Nanobody design against a TACK group dinitrogenase cofactor biosynthesis domain

The target is a dinitrogenase iron-molybdenum cofactor biosynthesis domain-containing protein from the TACK group, possibly one domain of it: MHKYPVSMNSFAMKIVVPLGDNNGLESTLSDHFGRSPYYAVVEVIDDKIESVDVVENPREQGLRPGEYCLRVNARYVIIKGDGGIGVKALSLFRENGVEVLRVDASTLKEAVQKFLRKEYEYFEGEGCRGVHQPSGPFYG

The starting binder is a nanobody, numbered sequentially along its chain: QVQLQESGGGLVQAGGSLRLSCAASGNTFIIPSIGWYRQAPGKEREFVAAIDILDSTKYADSVKGRFTISRDNAKNTVYLQMNSLKPEDTAVYYCASRGRRYWGQGTQVTVSS

This is the structural model for those sequences.
């Protein structure tokens, strides 16, 4: 007789927050996803924050930050206010079910608090401030 | 493997104070929601106090008004300020993450009469 526990950890997920420095929960949020010196990998279990791991930008190890988010199985990436994200990273996230959120926050603590309170917007732009290129015909 | 590390325990006379600290091992790992627990010899481990990332706090009735939990966000350290200590507060004190997946190894607090 097997029962599946209702309280199993069915809502575990990770979010990634680009950071401008490493000052713990007081770390500032970065203005651009790809050029951030640090990233916070936040583990959320049952809508509560379990842990945060702050890592340096993985580019020195040959890994683009967008690929790193996939490697850690991020569900969300948080961009501060009107911060930017490059078209390549955004396309990668959309192809792999990673949602990009905008949060009006200055610090990691604020960003995580607003995430928990659902005080965010989904990023719906086309990435990278500047040129919008129309799509050409596509077959295939 | 990440572990929490407690410090600040020791021997103190009744009525005295101690401040315990809890931080994750390694300088880049943060556990923002921390609870303190204690276990006296021959007794079950019991809840003492907790703080979450929203700064909400909870206390066991036996420590309300005497103990204060707080956090230094820049140092990613959680503190338990223990005032007006009593011999019955003697125990090994543990910090743990909210889900109790990560635990410290404990710090001894001994309150002599």
């Amino acid at each position: 007789m097997h029962k599946y526990p209702v309280s199993m950890n069915s809502f575990a997920m990770k979010i990634v927050v680009p950071l401008g420095d490493n000052n713990g929960l007081e770390s500032t949020l970065s203005d651009h996803f790809g050029r951030s010196p640090y990233y916070a990998v936040v583990e959320v279990i049952d809508d509560k924050i379990e842990s945060v791991d702050v890592v340096e930008n993985p580019r020195e190890q040959g890994l683009r930050p967008g690929e790193y988010c996939l490697r850690v199985n991020a569900r969300y990436v948080i961009i501060k206010g009107d911060g930017g994200i490059g078209v390549k990273a955004l396309s990668l996230f959309r192809e792999n079910g990673v949602e990009v959120l905008r949060v009006d926050a200055s610090t990691l603590k604020e960003a995580v608090q607003k995430f928990l309170r659902k005080e965010y917007e989904y990023f719906e732009g086309e990435g990278c401030r500047g040129v919008h290129q129309p799509s050409g015909p596509f077959y295939g | 493997q990440v572990q929490l590390q407690e410090s600040g325990g020791g021997l103190v006379q009744a009525g005295g104070s101690l401040r315990l600290s809890c931080a994750a091992s390694g300088n880049t790992f943060i556990i923002p929601s921390i609870g303190w627990y204690r276990q006296a010899p021959g007794k079950e481990r019991e809840f003492v106090a907790a703080i979450d990332i929203l700064d909400s706090t909870k206390y066991a009735d036996s420590v309300k008004g005497r103990f204060t939990i707080s956090r230094d966000n820049a140092k990613n350290t959680v503190y338990l300020q223990m005032n007006s200590l009593k011999p019955e507060d003697t125990a090994v004190y543990y910090c743990a993450s909210r889900g109790r997946r990560y635990w410290g190894q404990g710090t001894q607090v001994t309150v002599s009469s």

All structures and effects described here come from a model's predictions of the complex, not from measurements.

Round 1 tries S97K, which is predicted to be very harmful. The binder's Ser97, in CDR3, hydrogen bonds to the target's Glu50, but with lysine the model cannot place the nanobody reliably. A positive charge might seem to suit glutamate, so the long side chain probably lacks room.

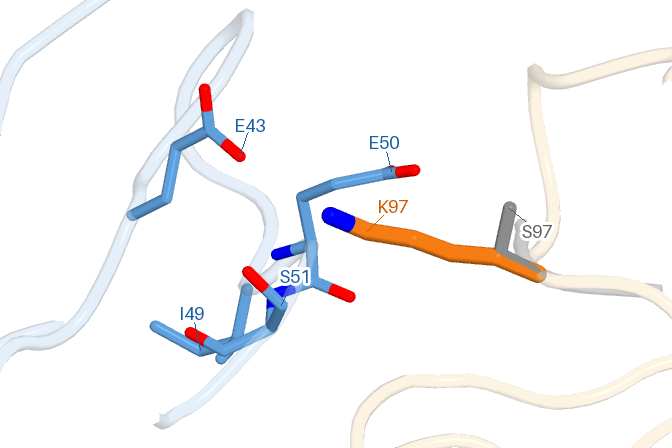
S97K is overlaid on the earlier pose near target Glu43, Glu50 and Ser51, with the old side chain gray, the new one orange and target residues blue. Throughout, dashed lines are the polar contacts of just the one model drawn; a bond that most other predictions lack is treated as absent in the text.

Round 2 combines T28V and F29I in CDR1 with G99S in CDR3, and the result is less likely to bind, by the model. In the starting binder, Thr28 pairs its backbone with target Val54, Phe29 rests against target Ser51 and Asp53, and the Gly99 backbone bonds to target Glu50. The variant has no dependable pose, and no single swap can be blamed.

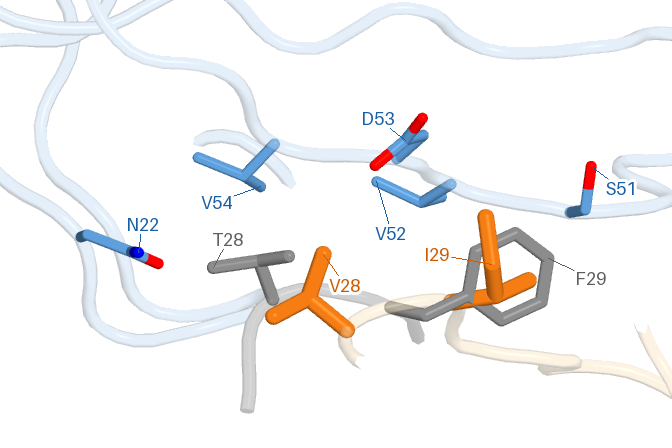
T28V and F29I are shown beside target Ser51, Val52, Asp53 and Val54.

In round 3, S33N, I53F and R98G together are expected to enhance affinity. In CDR1, Asn33 hydrogen bonds to the backbone of target Ile49, which serine only grazed. In CDR2, Ile53 lay against target Ile49 and Val112 and bonded through its backbone to Gln113, whereas Phe53 spreads over the helix residues Lys109, Gln113 and Leu116. Gly98 gives up arginine's bond to the backbone of target Ile45.

The pose shifts, adding hydrogen bonds from binder Thr28, Arg101 and Tyr102 to target Asp53, Glu50 and Glu43, respectively, while binder Asp55 loses its salt bridge to target Lys109. The new amide and the broad ring are plausible contributors, though neither is tested alone. All three swaps enter the working design.

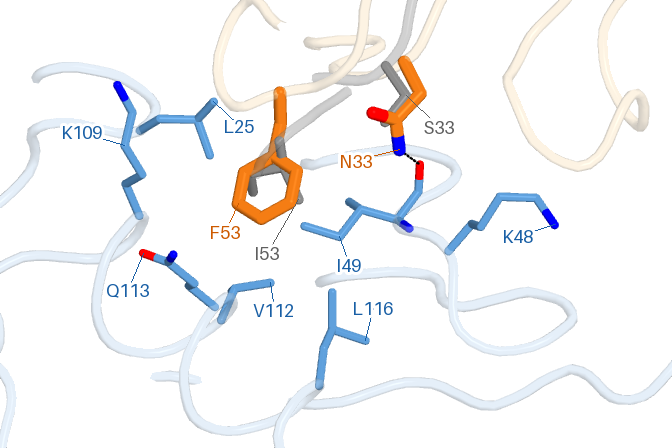
I53F and S33N are shown with target Ile49, Lys109, Gln113 and Leu116.

Round 4 brings G98Q and R101Y to CDR3, a pair predicted to be harmless but no improvement. Gln98 leans on target Lys48, which glycine hardly reaches. Tyr101 keeps the backbone bond to target Glu50 and trades arginine's salt bridge with Glu43 for a hydrogen bond to target Ser10. Gains and losses may cancel, and the working design is unchanged.

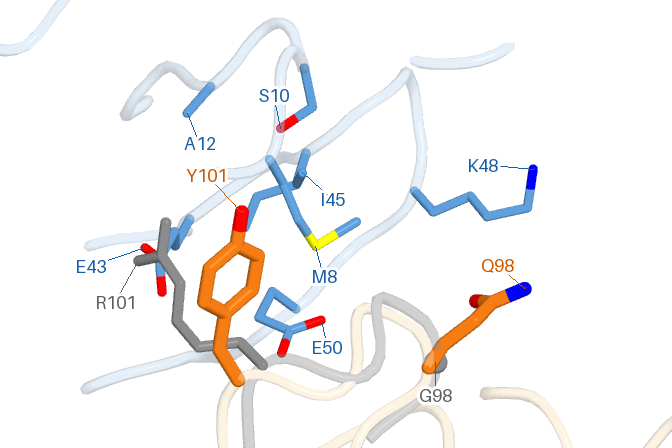
R101Y and G98Q are shown among target Ser10, Glu43, Ile45, Lys48 and Glu50.

I31F and S97M, in round 5, are expected to reduce affinity sharply. The binder's Ile31 sits against target Ser51, and its Ser97 bonds to neighboring Glu50. Both replacements are larger, and methionine lacks serine's hydroxyl. No convincing complex emerges, perhaps because either one crowds this target strand.

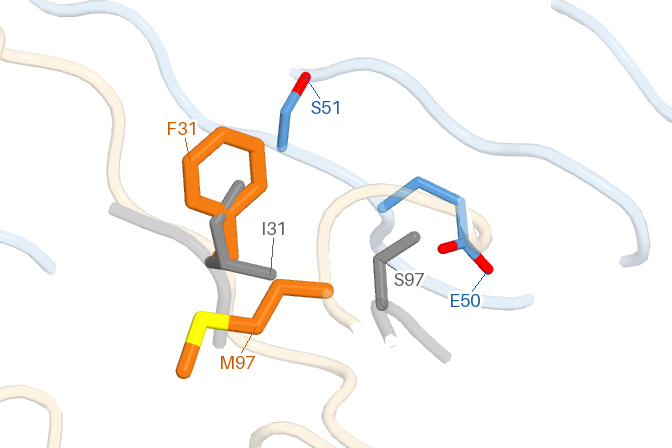
I31F and S97M are shown next to target Glu50 and Ser51.

With F53P and R100Q in round 6, the model finds the nanobody far less likely to bind and settles on no pose. The binder's Phe53 covers part of the target helix, while Arg100 only brushes target Glu50. Losing the ring looks the likelier cause, although this pair cannot establish that.

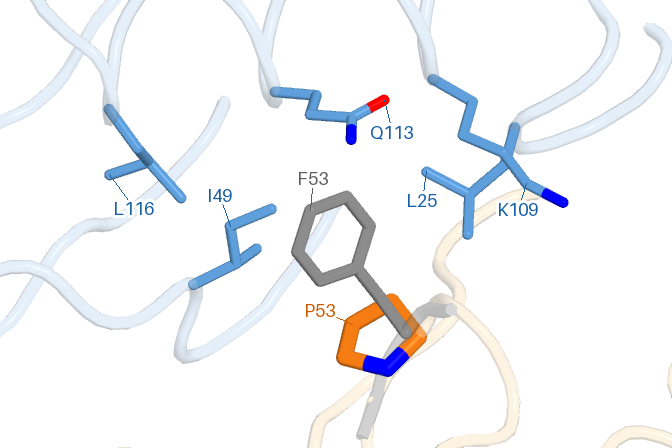
F53P is overlaid on the earlier pose by target Lys109, Gln113 and Leu116.

Round 7 puts F29W and P32K into CDR1, and the predicted harm is large. Binder Phe29 lies over target Ser51 and Asp53, and Pro32 nestles against target Ile49, Ser51 and Val52. The variant's placement is uncertain. Tryptophan adds bulk and lysine brings a charge to a mostly nonpolar patch, so either could be responsible.

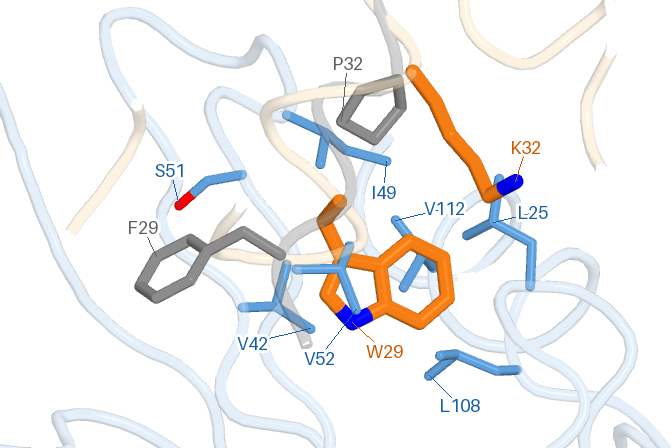
F29W and P32K are overlaid on the earlier pose near target Leu25, Ile49, Ser51 and Val52.

Round 8 tests P32R alone, which is expected to reduce affinity greatly. Proline's fit against target Ile49, Ser51 and Val52 gives way to an unreliable pose. The site seems to need a compact, uncharged residue, and the rigid ring may also hold CDR1 in shape.

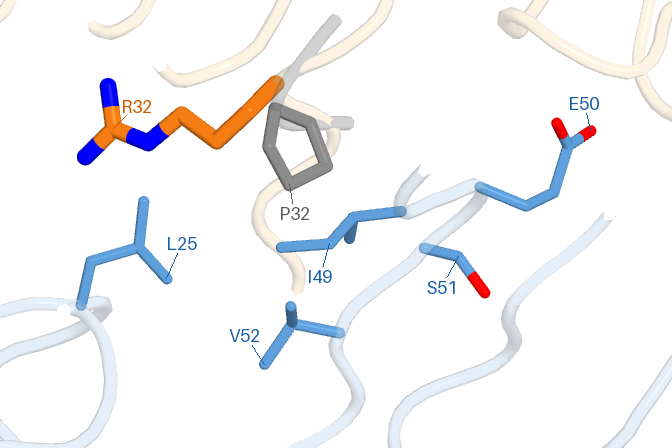
P32R is shown beside target Leu25, Ile49, Ser51 and Val52.

The swap in round 9 is F29G, predicted to be harmless. Phenylalanine's packing on target Ser51 and Asp53 shrinks to a faint touch on Val52 and Asp53, and binder Thr28 loses its backbone bond to target Val54. Both appear dispensable, but with nothing gained the working design keeps Phe29.

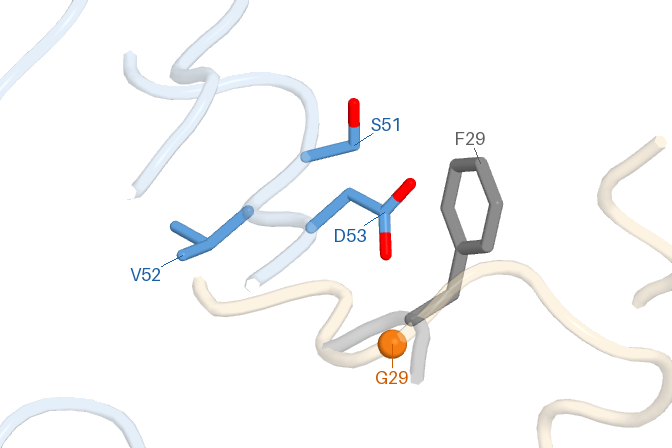
F29G is shown against target Ser51, Val52 and Asp53.

Round 10 makes F53P by itself, and binding becomes far less likely, by the model. Without the aromatic ring on target Lys109, Gln113 and Leu116, no trustworthy pose remains. Proline covers less surface and may distort CDR2. This swap is enough to account for round 6, leaving the effect of R100Q unknown.

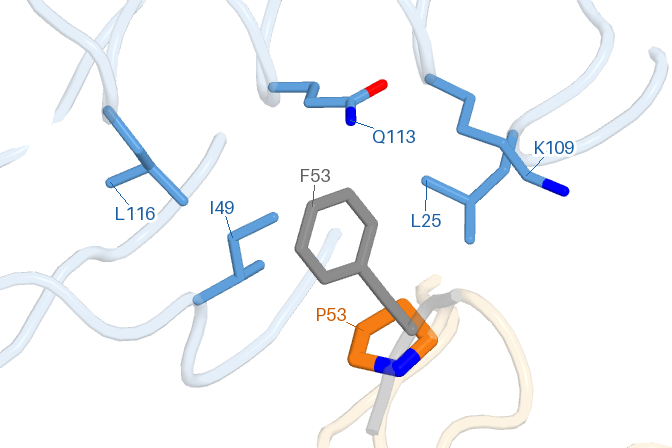
F53P is laid onto the earlier pose near target Ile49, Lys109, Gln113 and Leu116.

In round 11, T28E, I30L and S97D are predicted to do severe harm. Binder Thr28 bonds to target Asp53 and Val54, Ile30 touches target Gly24 and pairs its backbone with Val52, and Ser97 bonds to target Glu50. The variant cannot be docked with confidence. The new carboxylates would face the acidic Asp53 and Glu50, so repulsion is a reasonable guess.

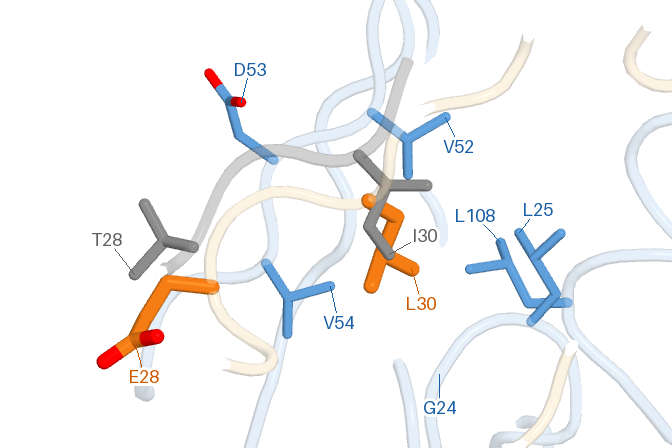
I30L and T28E are shown with target Gly24, Val52, Asp53 and Val54.

Round 12 joins F29G, P32L and R100G, for a large expected drop in affinity. The model no longer defines the complex clearly. Since F29G is tolerated alone and binder Arg100 scarcely meets target Glu50, suspicion falls on P32L. Leucine is nonpolar, but may lack the shape that proline presents to target Ile49, Ser51 and Val52.

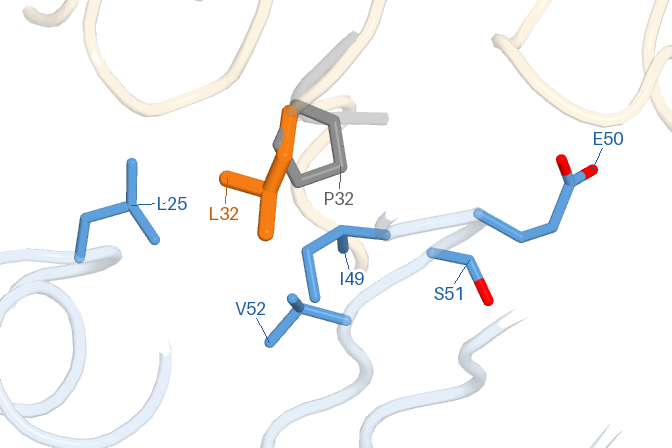
P32L is shown near target Leu25, Ile49, Ser51 and Val52.

I31L, in round 13, is predicted to be harmful. Leucine touches target Ser51 just as isoleucine does, so the direct contact explains little. Elsewhere, binder Thr28 loses its backbone bond to target Val54, and binder Tyr102 its bond to target Glu43. Isoleucine's branch close to the backbone may help keep the loops in position.

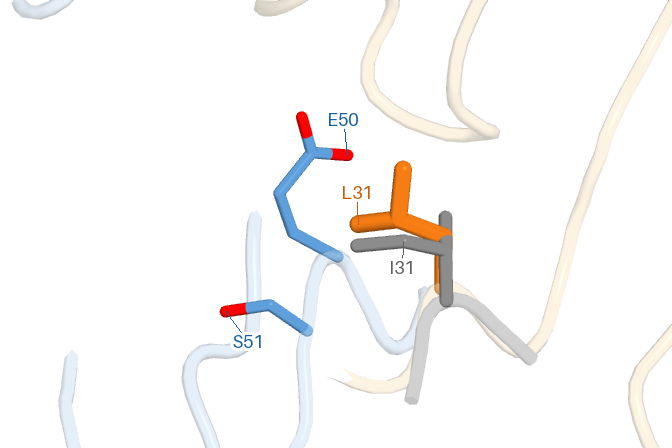
I31L is shown beside target Glu50 and Ser51.

Round 14 combines I30W, I31L and F53L into a variant much less likely to bind, by the model. Trp30 keeps isoleucine's contacts with target Gly24 and Val52 and also reaches Val54, while Leu31 stays on target Ser51. Leu53 touches target Leu25 and Lys109 but abandons Gln113 and Leu116. The drop exceeds that of I31L alone, possibly because less of the helix is covered, though the tryptophan could also contribute.

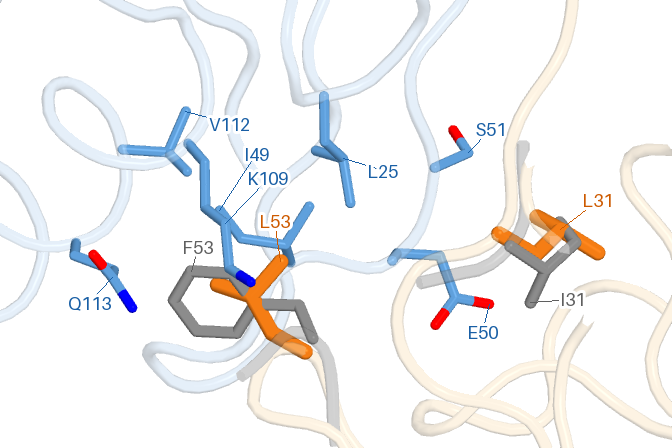
F53L and I31L are shown with target Leu25, Ser51, Lys109 and Gln113.

Round 15 applies T28V and F29I, which are predicted to be helpful and join the working design. Val28 loses threonine's bonds to target Asp53 and Val54, making only light contact with Val52 and Asp53. Ile29 stays on target Asp53 but leaves Ser51. These contacts do not explain the gain, although both residues favor an extended backbone, which may suit a loop running along a target strand. The contrast with round 2 points to G99S there, or to the changes made in round 3.

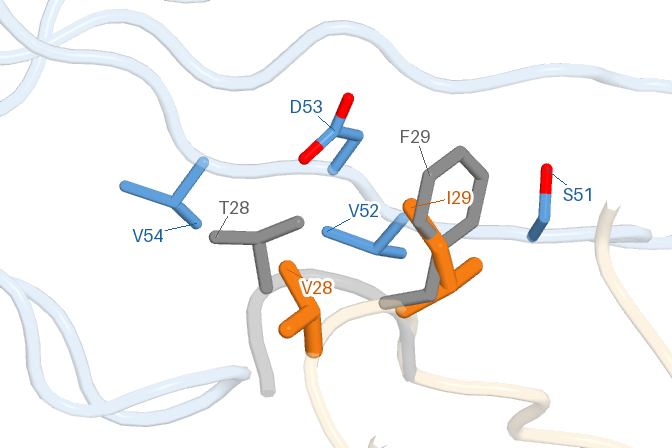
T28V and F29I are shown along target Ser51, Val52, Asp53 and Val54.

For I29Y, N33Y and Y102I in round 16, the expected reduction in affinity is large. The swaps replace binder Ile29 on target Asp53, the Asn33 amide bonded to target Ile49, and Tyr102, which bonds to target Glu43 and rests on Glu50. No secure pose is found. Lost hydrogen bonds or added bulk in CDR1 could each be the cause.

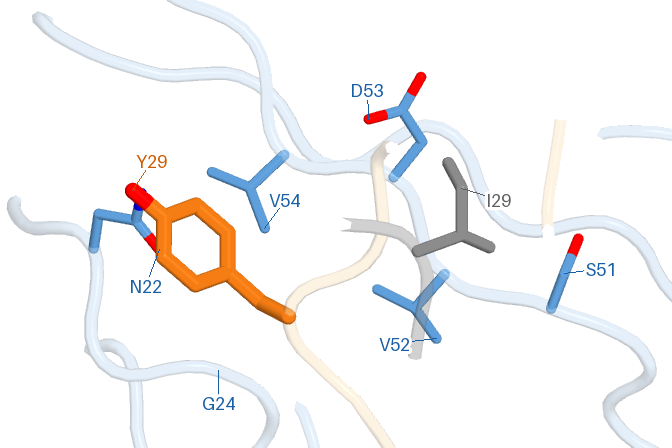
I29Y is overlaid on the earlier pose near target Ser51, Asp53 and Val54.

Round 17 tries P32L, G98R and G99N, predicted to be strongly harmful. Binder Pro32 now meets target Leu25 as well as Ile49, Ser51 and Val52, Gly98 skims target Lys48, and the Gly99 backbone bonds to target Glu50. The variant's position is again unresolved. Arg98 is present in the starting binder, so losing Pro32 or Gly99 seems the likelier explanation.

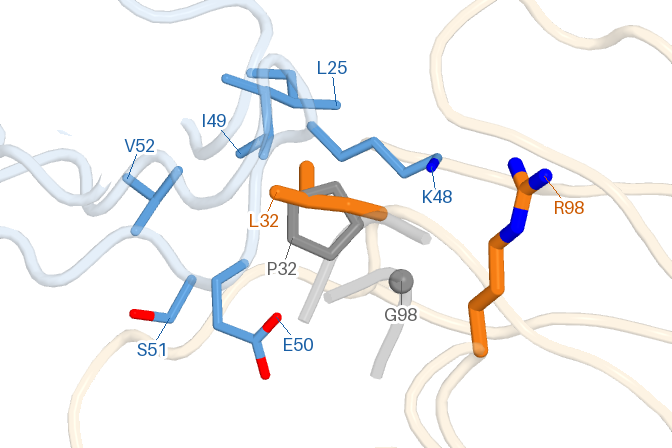
P32L and G98R are shown with target Leu25, Lys48, Ile49 and Glu50.

Round 18 makes G98P, and the nanobody is more likely to bind, by the model. Proline packs against target Lys48, which glycine barely reached. The binder's framework residues Arg45 and Trp103 gain contact with target Tyr4. Binder Tyr102 picks up target Ser51 but loses its bond to Glu43, and binder Ile31 leaves Ser51. Glutamine also reached Lys48 in round 4 without a net gain, so proline may help mainly by stiffening CDR3. The swap is kept.

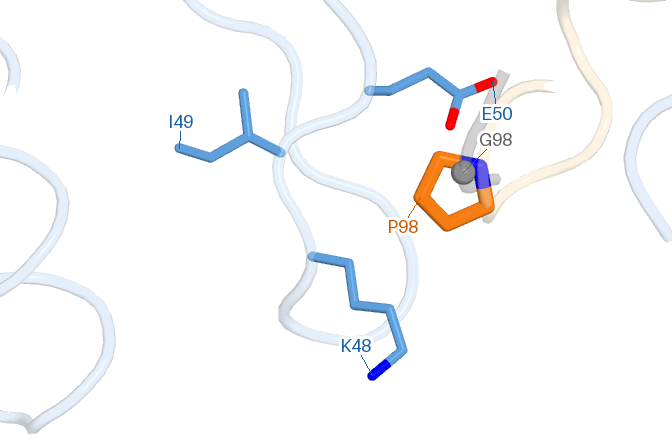
G98P is shown beside target Lys48, Ile49 and Glu50.

The best design overall carries T28V, F29I, S33N, I53F and R98P relative to the start. The model places it confidently and finds it far more likely to bind: QVQLQESGGGLVQAGGSLRLSCAASGNVIIIPNIGWYRQAPGKEREFVAAIDFLDSTKYADSVKGRFTISRDNAKNTVYLQMNSLKPEDTAVYYCASPGRRYWGQGTQVTVSS

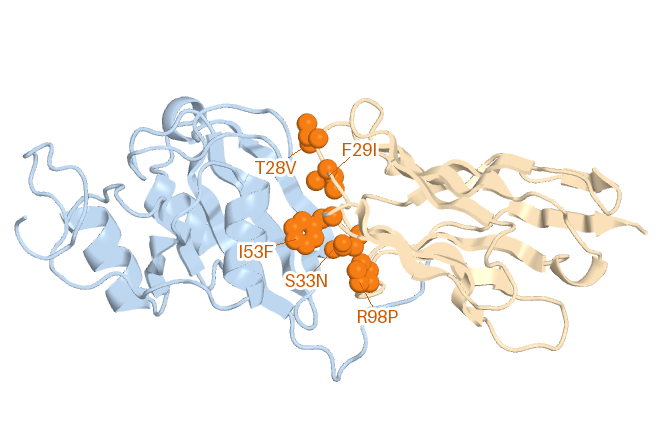
The final complex is shown with the target pale blue, the binder pale orange and the side chains that differ from the start as orange spheres.

The predictions favor a binder that follows the target strand from Lys48 to Asp53. In CDR1, that means Ile30 pairing its backbone with target Val52, compact Pro32 against target Leu25, Ile49 and Ser51, and an Asn33 amide reaching the Ile49 backbone. Small branched side chains suit binder positions 28 and 29, and isoleucine is preferred to leucine at 31. In CDR2, a broad aromatic residue at 53 covers target Lys109, Gln113 and Leu116, with binder Leu54 alongside.

CDR3 gathers around target Glu50, using the small hydroxyl side chain of Ser97 and the backbone of Gly99, Arg100 and Arg101, with rigid Pro98 on target Lys48. The salt bridge from binder Arg101 to target Glu43 appears replaceable. The clearest things to avoid are lysine at binder position 97, arginine at 32 and proline at 53. Every other replacement of Pro32, Ser97 or Gly99 also fares poorly in the predictions, though always alongside other swaps.